# Fitting a helical minibinder to Sm protein F

A tryptophan on a loop is the most distinctive residue of this site on the target, eukaryotic Sm protein F. Nearby are hydrophobic side chains on strands, backbone groups open to hydrogen bonding, and an arginine on another loop. All structures and binding outcomes here are computed predictions, not assay results.

Target sequence: MSGITPLNPKPFLQDLSGKQVIVKLKWGMEYKGTLKSVDDYMNFQLLNAEEWIDGNFKGTLGEILIRCNNVLYVRKTTSDDDEQQDDDMQD

Starting binder, 86 residues: NLFKLLYNYNGKMSAKDQVKQIKEIILAANKDSGAKLNKAKMYFRQDLIDIISDAEDGKLSDKEAEKKAKEKIKEFIKKAKELLAQ

The predicted pose of the binder on its target:
Amino acid sequence: MSGITPLNPKPFLQDLSGKQVIVKLKWGMEYKGTLKSVDDYMNFQLLNAEEWIDGNFKGTLGEILIRCNNVLYVRKTTSDDDEQQDDDMQD
Amino acid sequence: NLFKLLYNYNGKMSAKDQVKQIKEIILAANKDSGAKLNKAKMYFRQDLIDIISDAEDGKLSDKEAEKKAKEKIKEFIKKAKELLAQ
């Protein structure tokens, strides 16, 4: 499996798909939601997105698209492991 | 007041000084309490941040900054009027 290098240089971001993330923009804006996809133009699609500005909850936005050029960083929330439901077939 | 700033946007200045106006617009949008507009304001802020970034990187002439800002303001005002009429 010697590889063709992907044309998209963002495999870390693709590993976040389906997880709860926080997308931080410059200027204090944060968006929390489930990362649905990262497209070829590095745009982030979030589901059930919440808007937080300077630490204050501003409301829910539902499904939004965030352009990568606006993003300072993206991180997984610590609660993603708690939200994954293992198949608990033994119980 | 967000809409007062939008209607009074003055692009007849350097791109650097226009960035200061655009920053004021972003702050006013953050304070605006109109929940019907929250999603439209989110996209509008993204457009304004792009203009700020391009201007700070030296990628926009004064006229290019004016054109881009006025276009996005016009688009946002149109969308806001539609949402508030519902």
């Amino acid at each position: 499996m010697s590889g063709i290098t992907p044309l998209n240089p963002k495999p870390f971001l693709q590993d976040l798909s389906g997880k709860q993330v926080i997308v931080k923009l410059k200027w204090g804006m944060e968006y929390k939601g489930t990362l649905k996809s990262v497209d070829d133009y590095m745009n982030f699609q979030l589901l059930n997105a919440e808007e937080w500005i300077d630490g204050n909850f501003k409301g829910t936005l539902g499904e939004i698209l965030i352009r990568c050029n606006n993003v300072l960083y993206v991180r997984k929330t610590t609660s993603d492991d708690d939200e994954q439901q293992d198949d608990d077939m033994q119980d | 007041n967000l809409f007062k700033l939008l209607y009074n946007y003055n692009g007849k200045m350097s791109a650097k000084d226009q960035v200061k106006q655009i920053k004021e617009i972003i702050l006013a949008a953050n304070k605006d309490s109109g929940a019907k507009l929250n999603k439209a304001k989110m996209y509008f802020r993204q457009d304004l941040i792009d203009i700020i970034s391009d201007a700070e990187d030296g990628k926009l002439s004064d006229k290019e900054a004016e054109k881009k800002a006025k276009e996005k303001i016009k688009e946002f005002i149109k969308k806001a009027k539609e949402l508030l009429a519902q």

At the start, binder K23 and I26 on helix 2 and I52 on helix 3 rest against that tryptophan, target W27. Helix 3 supplies most other contacts. Every substitution is in the binder, and each variant is compared with the parent sequence, meaning the best design so far.

## 1. Positions 43 and 46

Due to Y to I at position 43 and Q to W at position 46, the predicted interaction is undermined. On helix 3, binder Y43 hydrogen bonds to the backbone of target L65, and binder Q46 to that of target L65 and R67.

The isoleucine holds no steady contact. The tryptophan packs against target L25, Y31 and I66 and hydrogen bonds to Y31, but the pose shifts and binder K39 loses its backbone bond too. The new contacts apparently cannot replace the bonds to the target backbone.

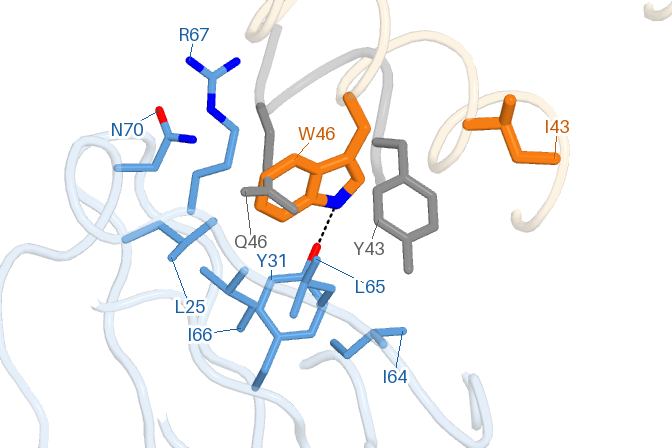
Q to W at position 46 and Y to I at position 43, with old side chains gray, new ones orange and target residues, including Y31, L65 and R67, blue. Throughout, dashed lines are the polar contacts of just the one model drawn; the text follows the consensus of the predictions, so the two can differ.

## 2. Positions 30, 39, 45 and 49

Computed against the parent sequence, N to D at position 30, K to E at 39, R to H at 45 and I to W at 49 are strongly negative for binding. The original residues touch target I53, E63 and I64, M29 and E51, and N70, respectively. No reliable pose emerges. Shifting toward negative charge near target E51 and E63 is one plausible cause.

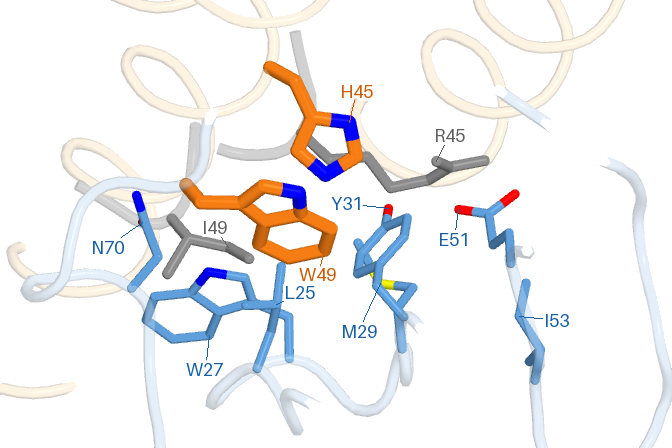
I to W at position 49 and R to H at position 45, with target W27, M29, E51 and N70.

## 3. Positions 49 and 52

The variant with I to E at position 49 and I to V at position 52 is predicted to bind worse than the parent sequence. Residue 49 trades target N70 for W27, while the shorter valine loses steady contact with W27. A carboxylate is probably a poor replacement for hydrocarbon beside that ring.

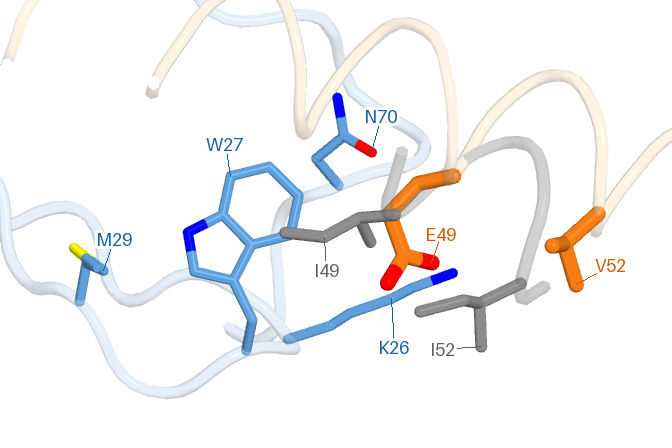
I to E at position 49 and I to V at position 52, with target W27 and N70.

## 4. Positions 38, 42, 49 and 50

With N to G at position 38, M to I at 42, I to F at 49 and D to E at 50, the modelled interaction weakens. Binder E50 preserves the salt bridge to target R67, but residue 42 loses target I64. The phenylalanine reaches target W27 and M29 while binder K23, I26 and I52 all leave W27, suggesting that it displaces existing packing.

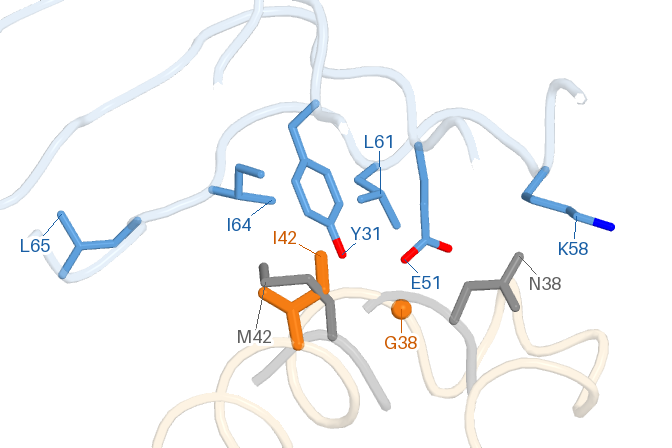
M to I at position 42 and N to G at position 38, with target Y31, L61 and I64.

## 5. Positions 42, 43, 47 and 50

For M to P at position 42, Y to H at 43, D to K at 47 and D to E at 50, the computed outcome is sharply negative for binding. The binder cannot be placed with confidence, so any explanation is inference. Proline may distort helix 3 where methionine meets target Y31, L61 and I64, and lysine replaces an acidic partner of target R67 with a like charge.

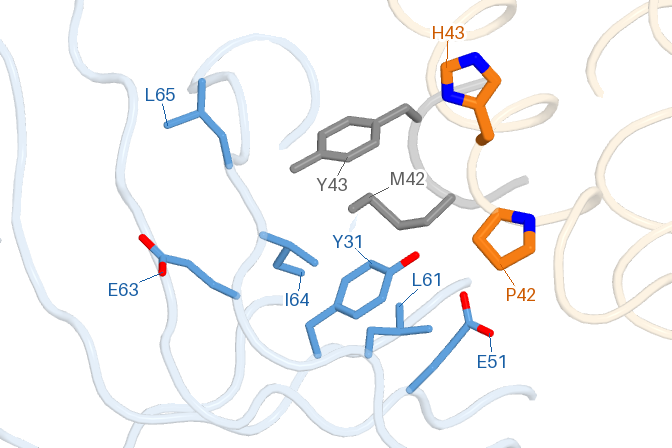
M to P at position 42 and Y to H at position 43, with target Y31, I64 and L65.

## 6. Positions 23, 42, 43 and 45

The variant with K to L at position 23, M to N at 42, Y to P at 43 and R to F at 45 looks like a far worse binder in the prediction. There is no dependable pose to inspect. Likely liabilities include a proline within helix 3, a polar residue facing target L61 and I64, and removal of the charge that pairs with target E51.

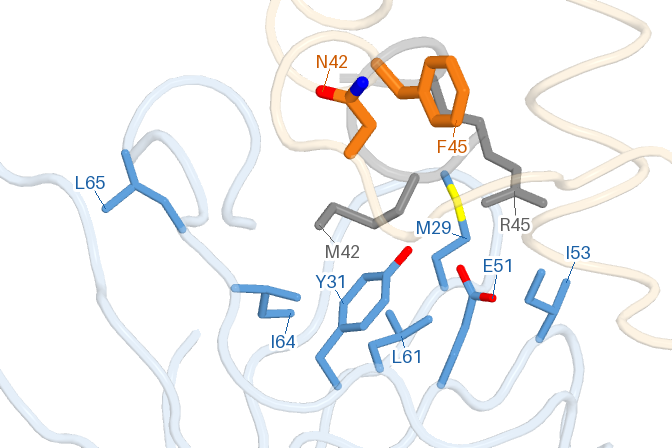
M to N at position 42 and R to F at position 45, laid onto the parent's pose, with target Y31, E51 and I64.

## 7. Positions 49 and 52

Due to I to Y at position 49 and I to L at position 52, predicted binding declines. The tyrosine lies against target W27 and M29 instead of N70, while binder residues 23, 26 and 52 lose W27. This echoes the phenylalanine in variant 4: a ring at 49 may crowd its neighbours, though neither variant tests it alone.

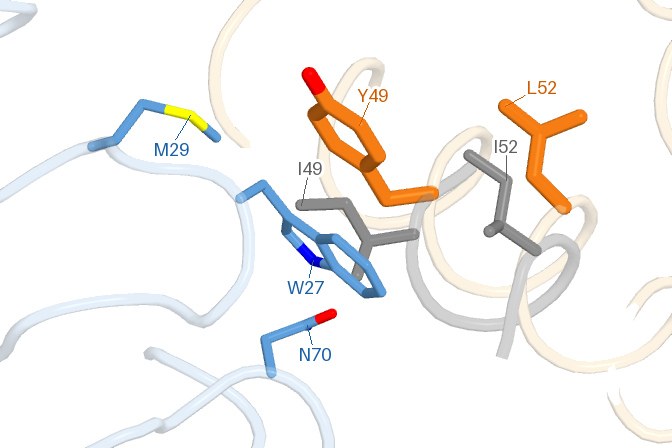
I to Y at position 49 and I to L at position 52, with target W27, M29 and N70.

## 8. Positions 23 and 50

Computed against the parent sequence, K to I at position 23 and D to G at position 50 are strongly unfavorable for binding. The lysine originally rests on target W27, and the aspartate pairs with target R67. The new pose is unresolved, but glycine cannot form that salt bridge and may also loosen helix 3.

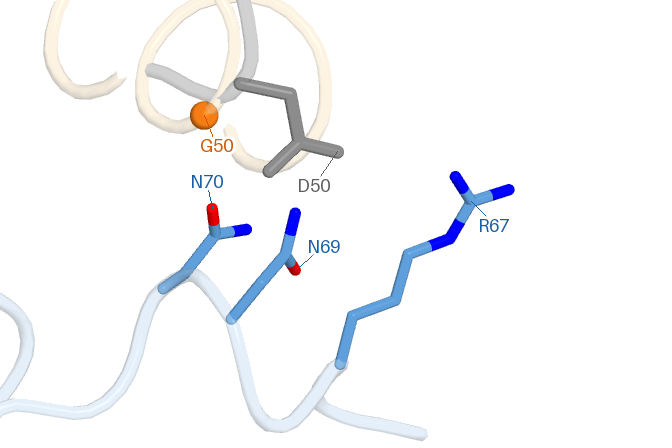
D to G at position 50, with target R67, N69 and N70.

## 9. Positions 23 and 38

The variant with K to Y at position 23 and N to M at position 38 is expected to be a worse binder. The tyrosine keeps target W27 and adds M29. The methionine settles against target K58, G59 and L61, a patch the asparagine only grazes. However, binder I26 loses target W27 and binder N30 loses target I53, so the added bulk may unseat helix 2.

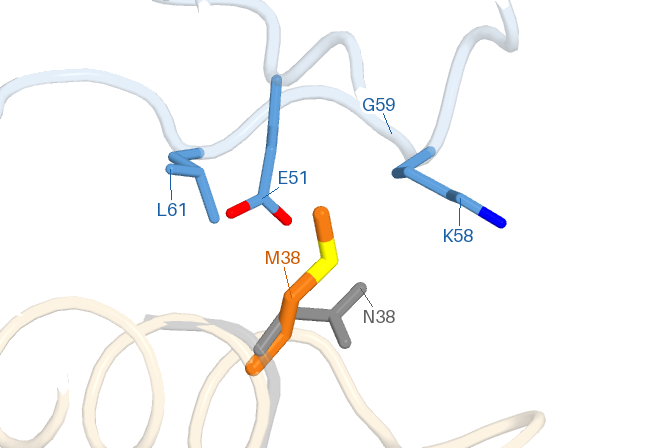
N to M at position 38, with target K58, G59 and L61.

## 10. Positions 46 and 84

With Q to M at position 46 and L to E at position 84, the modelled interaction is undermined. Methionine touches target L25, W27 and N70, but its side chain cannot reproduce glutamine's bonds to the target backbone, and helix 2 loses contacts. As in variant 1, exchanging those bonds for packing seems costly. Position 84, on helix 4, has no steady target contact either way but could affect the fold.

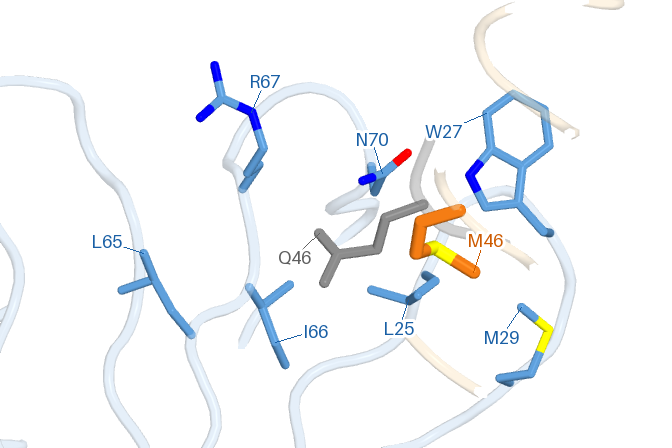
Q to M at position 46, with target L25, W27, L65 and R67.

## 11. Positions 23, 38, 42 and 43

For K to N at position 23, N to W at 38, M to R at 42 and Y to R at 43, the computed outcome is heavily negative for binding. No trustworthy pose results. Putting a charge where methionine meets target Y31, L61 and I64 is a reasonable suspect, although the other substitutions may contribute.

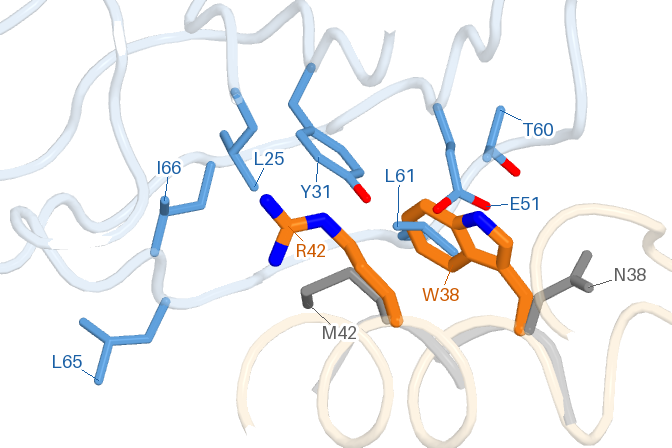
M to R at position 42 and N to W at position 38, laid onto the parent's pose, with target Y31, T60 and L61.

## 12. Positions 42 and 45

The variant with M to F at position 42 and R to K at position 45 is predicted to bind better than the parent sequence. Phenylalanine retains target Y31, L61 and I64 and extends to L65 and I66. Lysine, like arginine, lies against target M29 and forms a salt bridge with E51.

Fuller coverage of the hydrophobic strand surface is a plausible explanation, but neither substitution is tested alone. Both carry forward into the new parent sequence.

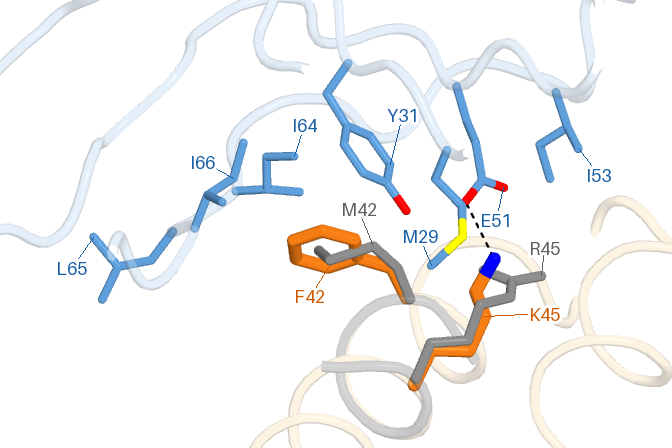
M to F at position 42 and R to K at position 45, with target Y31, E51, I64 and I66.

## 13. Positions 45 and 49

Due to K to H at position 45 and I to L at position 49, the predicted interaction is severely undermined. Histidine, shorter and mostly neutral, loses the salt bridge to target E51 and only brushes M29. Helix 2 also loses contacts with target W27 and I53. Leucine touches target W27 and N70, as isoleucine does in the current parent, so the contacts cast more suspicion on histidine.

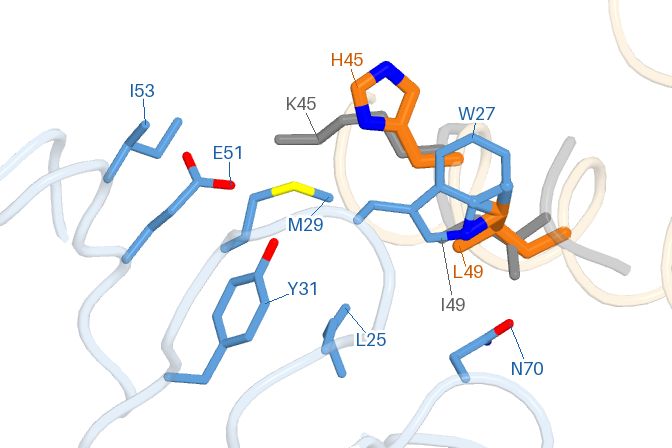
I to L at position 49 and K to H at position 45, with target W27, M29, E51 and N70.

## 14. Positions 42 and 52

Computed against the parent sequence, F to N at position 42 and I to V at position 52 are strongly negative for binding. Asparagine gains a hydrogen bond to target Y31 but no longer reaches L65 or I66. Valine again falls short of target W27. Thinning the hydrophobic packing in both places probably outweighs the new bond.

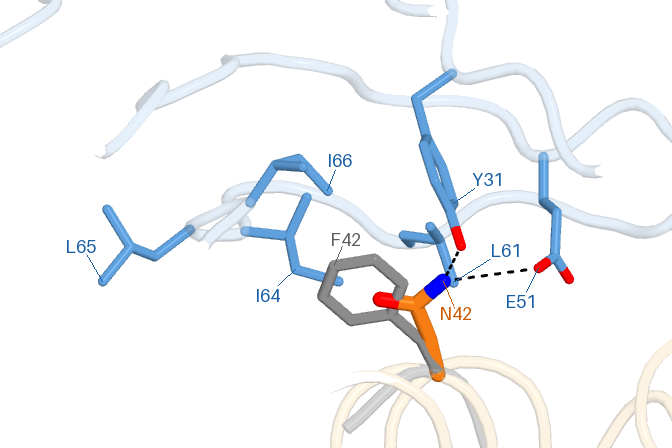
F to N at position 42, with target Y31, L65 and I66.

## 15. Positions 30 and 52

The variant with N to I at position 30 and I to L at position 52 looks like a much worse binder in the model. In the parent, binder N30 touches target M29 and I53, and its backbone hydrogen bonds to target K58. Neither new residue keeps a steady contact. Leucine misses target W27 as in variant 7, suggesting that shape matters at 52 as well as hydrophobicity.

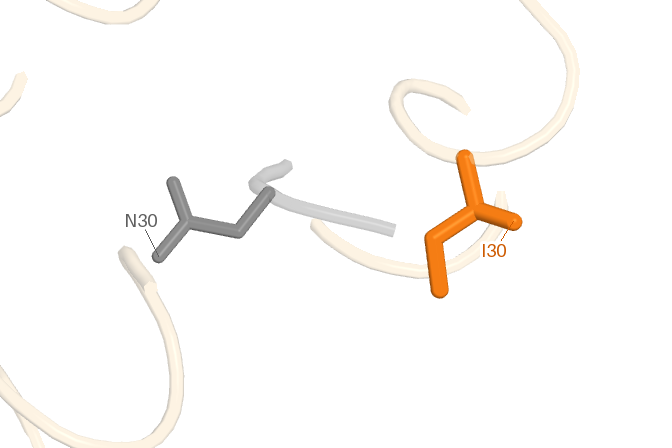
N to I at position 30, with the old binder laid onto the new pose and no target residue close enough to draw.

## 16. Positions 12, 27, 41 and 49

With K to N at position 12, L to E at 27, K to R at 41 and I to L at 49, the predicted interaction is reinforced. The first three, in a loop, helix 2 and helix 3 respectively, have no steady target contact before or after. Leucine keeps target W27 and N70.

Elsewhere, the backbone of binder D32 gains a hydrogen bond to target K58, binder N38 bonds to the backbone of target T60, and binder K39 meets target I64. A subtle reseating is possible, but the substituted residues' own contacts do not explain the gain. All four substitutions carry forward.

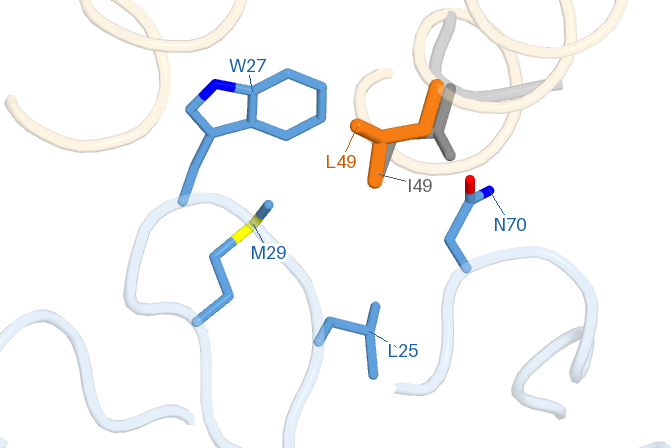
I to L at position 49, with target L25, W27, M29 and N70.

## 17. Positions 39 and 49

For K to W at position 39 and L to T at position 49, the computed outcome is negative for binding. Tryptophan keeps the bond to the backbone of target E63, but both it and binder Y43 lose target I64. Binder D32 also lets go of target K58. Threonine stays against target W27 and hydrogen bonds to N70, which apparently does not offset those losses.

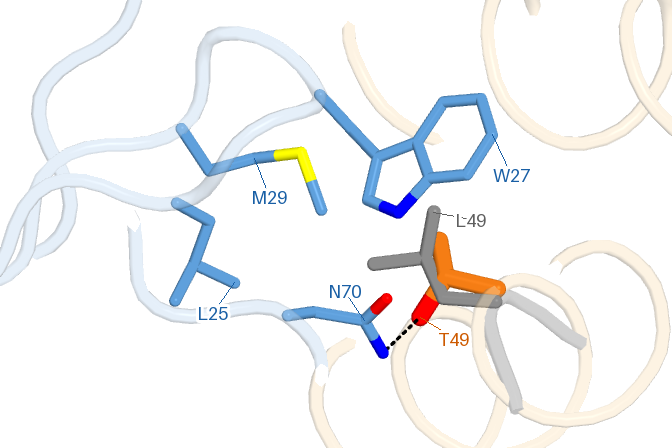
L to T at position 49, with target W27 and N70.

## What this target wants from a binder

Variant 16 is the best overall, with a confidently modelled interface and far better predicted binding than the start. It combines its own substitutions with those of variant 12.

Final sequence: NLFKLLYNYNGNMSAKDQVKQIKEIIEAANKDSGAKLNKARFYFKQDLLDIISDAEDGKLSDKEAEKKAKEKIKEFIKKAKELLAQ

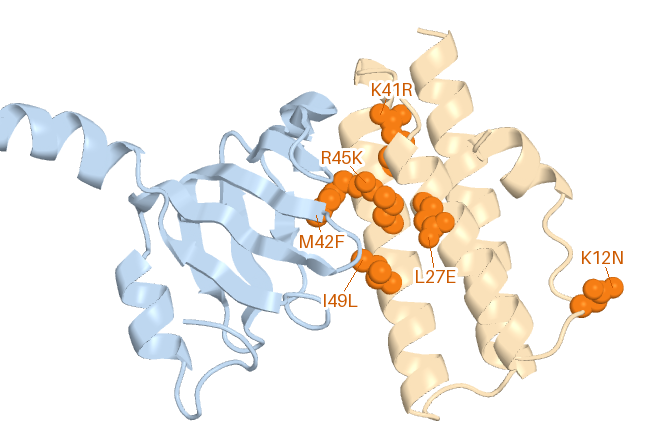
The final complex, with the target pale blue, the binder pale orange and side chains that differ from the start as orange spheres.

The predictions favor a helix that combines hydrophobic packing with bonds to the target backbone. Binder F42 covers the patch around target Y31, L61 and I64, while binder N38, K39, Y43 and Q46 supply hydrogen bonds to the backbone at target T60, E63, L65 and R67. They also favor a long, positive side chain at 45 for target E51 and an acidic one at 50 for target R67.

Around target W27, the preferred arrangement is shared packing by binder K23, a medium aliphatic residue at 49 and isoleucine at 52, with binder N30 against nearby target M29 and I53.

Because substitutions always come in groups, individual warnings are inferences. Still, the predictions argue against proline or glycine in helix 3, polar residues at 42, histidine at 45, aromatic rings at 49, and trading the backbone bonds of glutamine at 46 for extra bulk.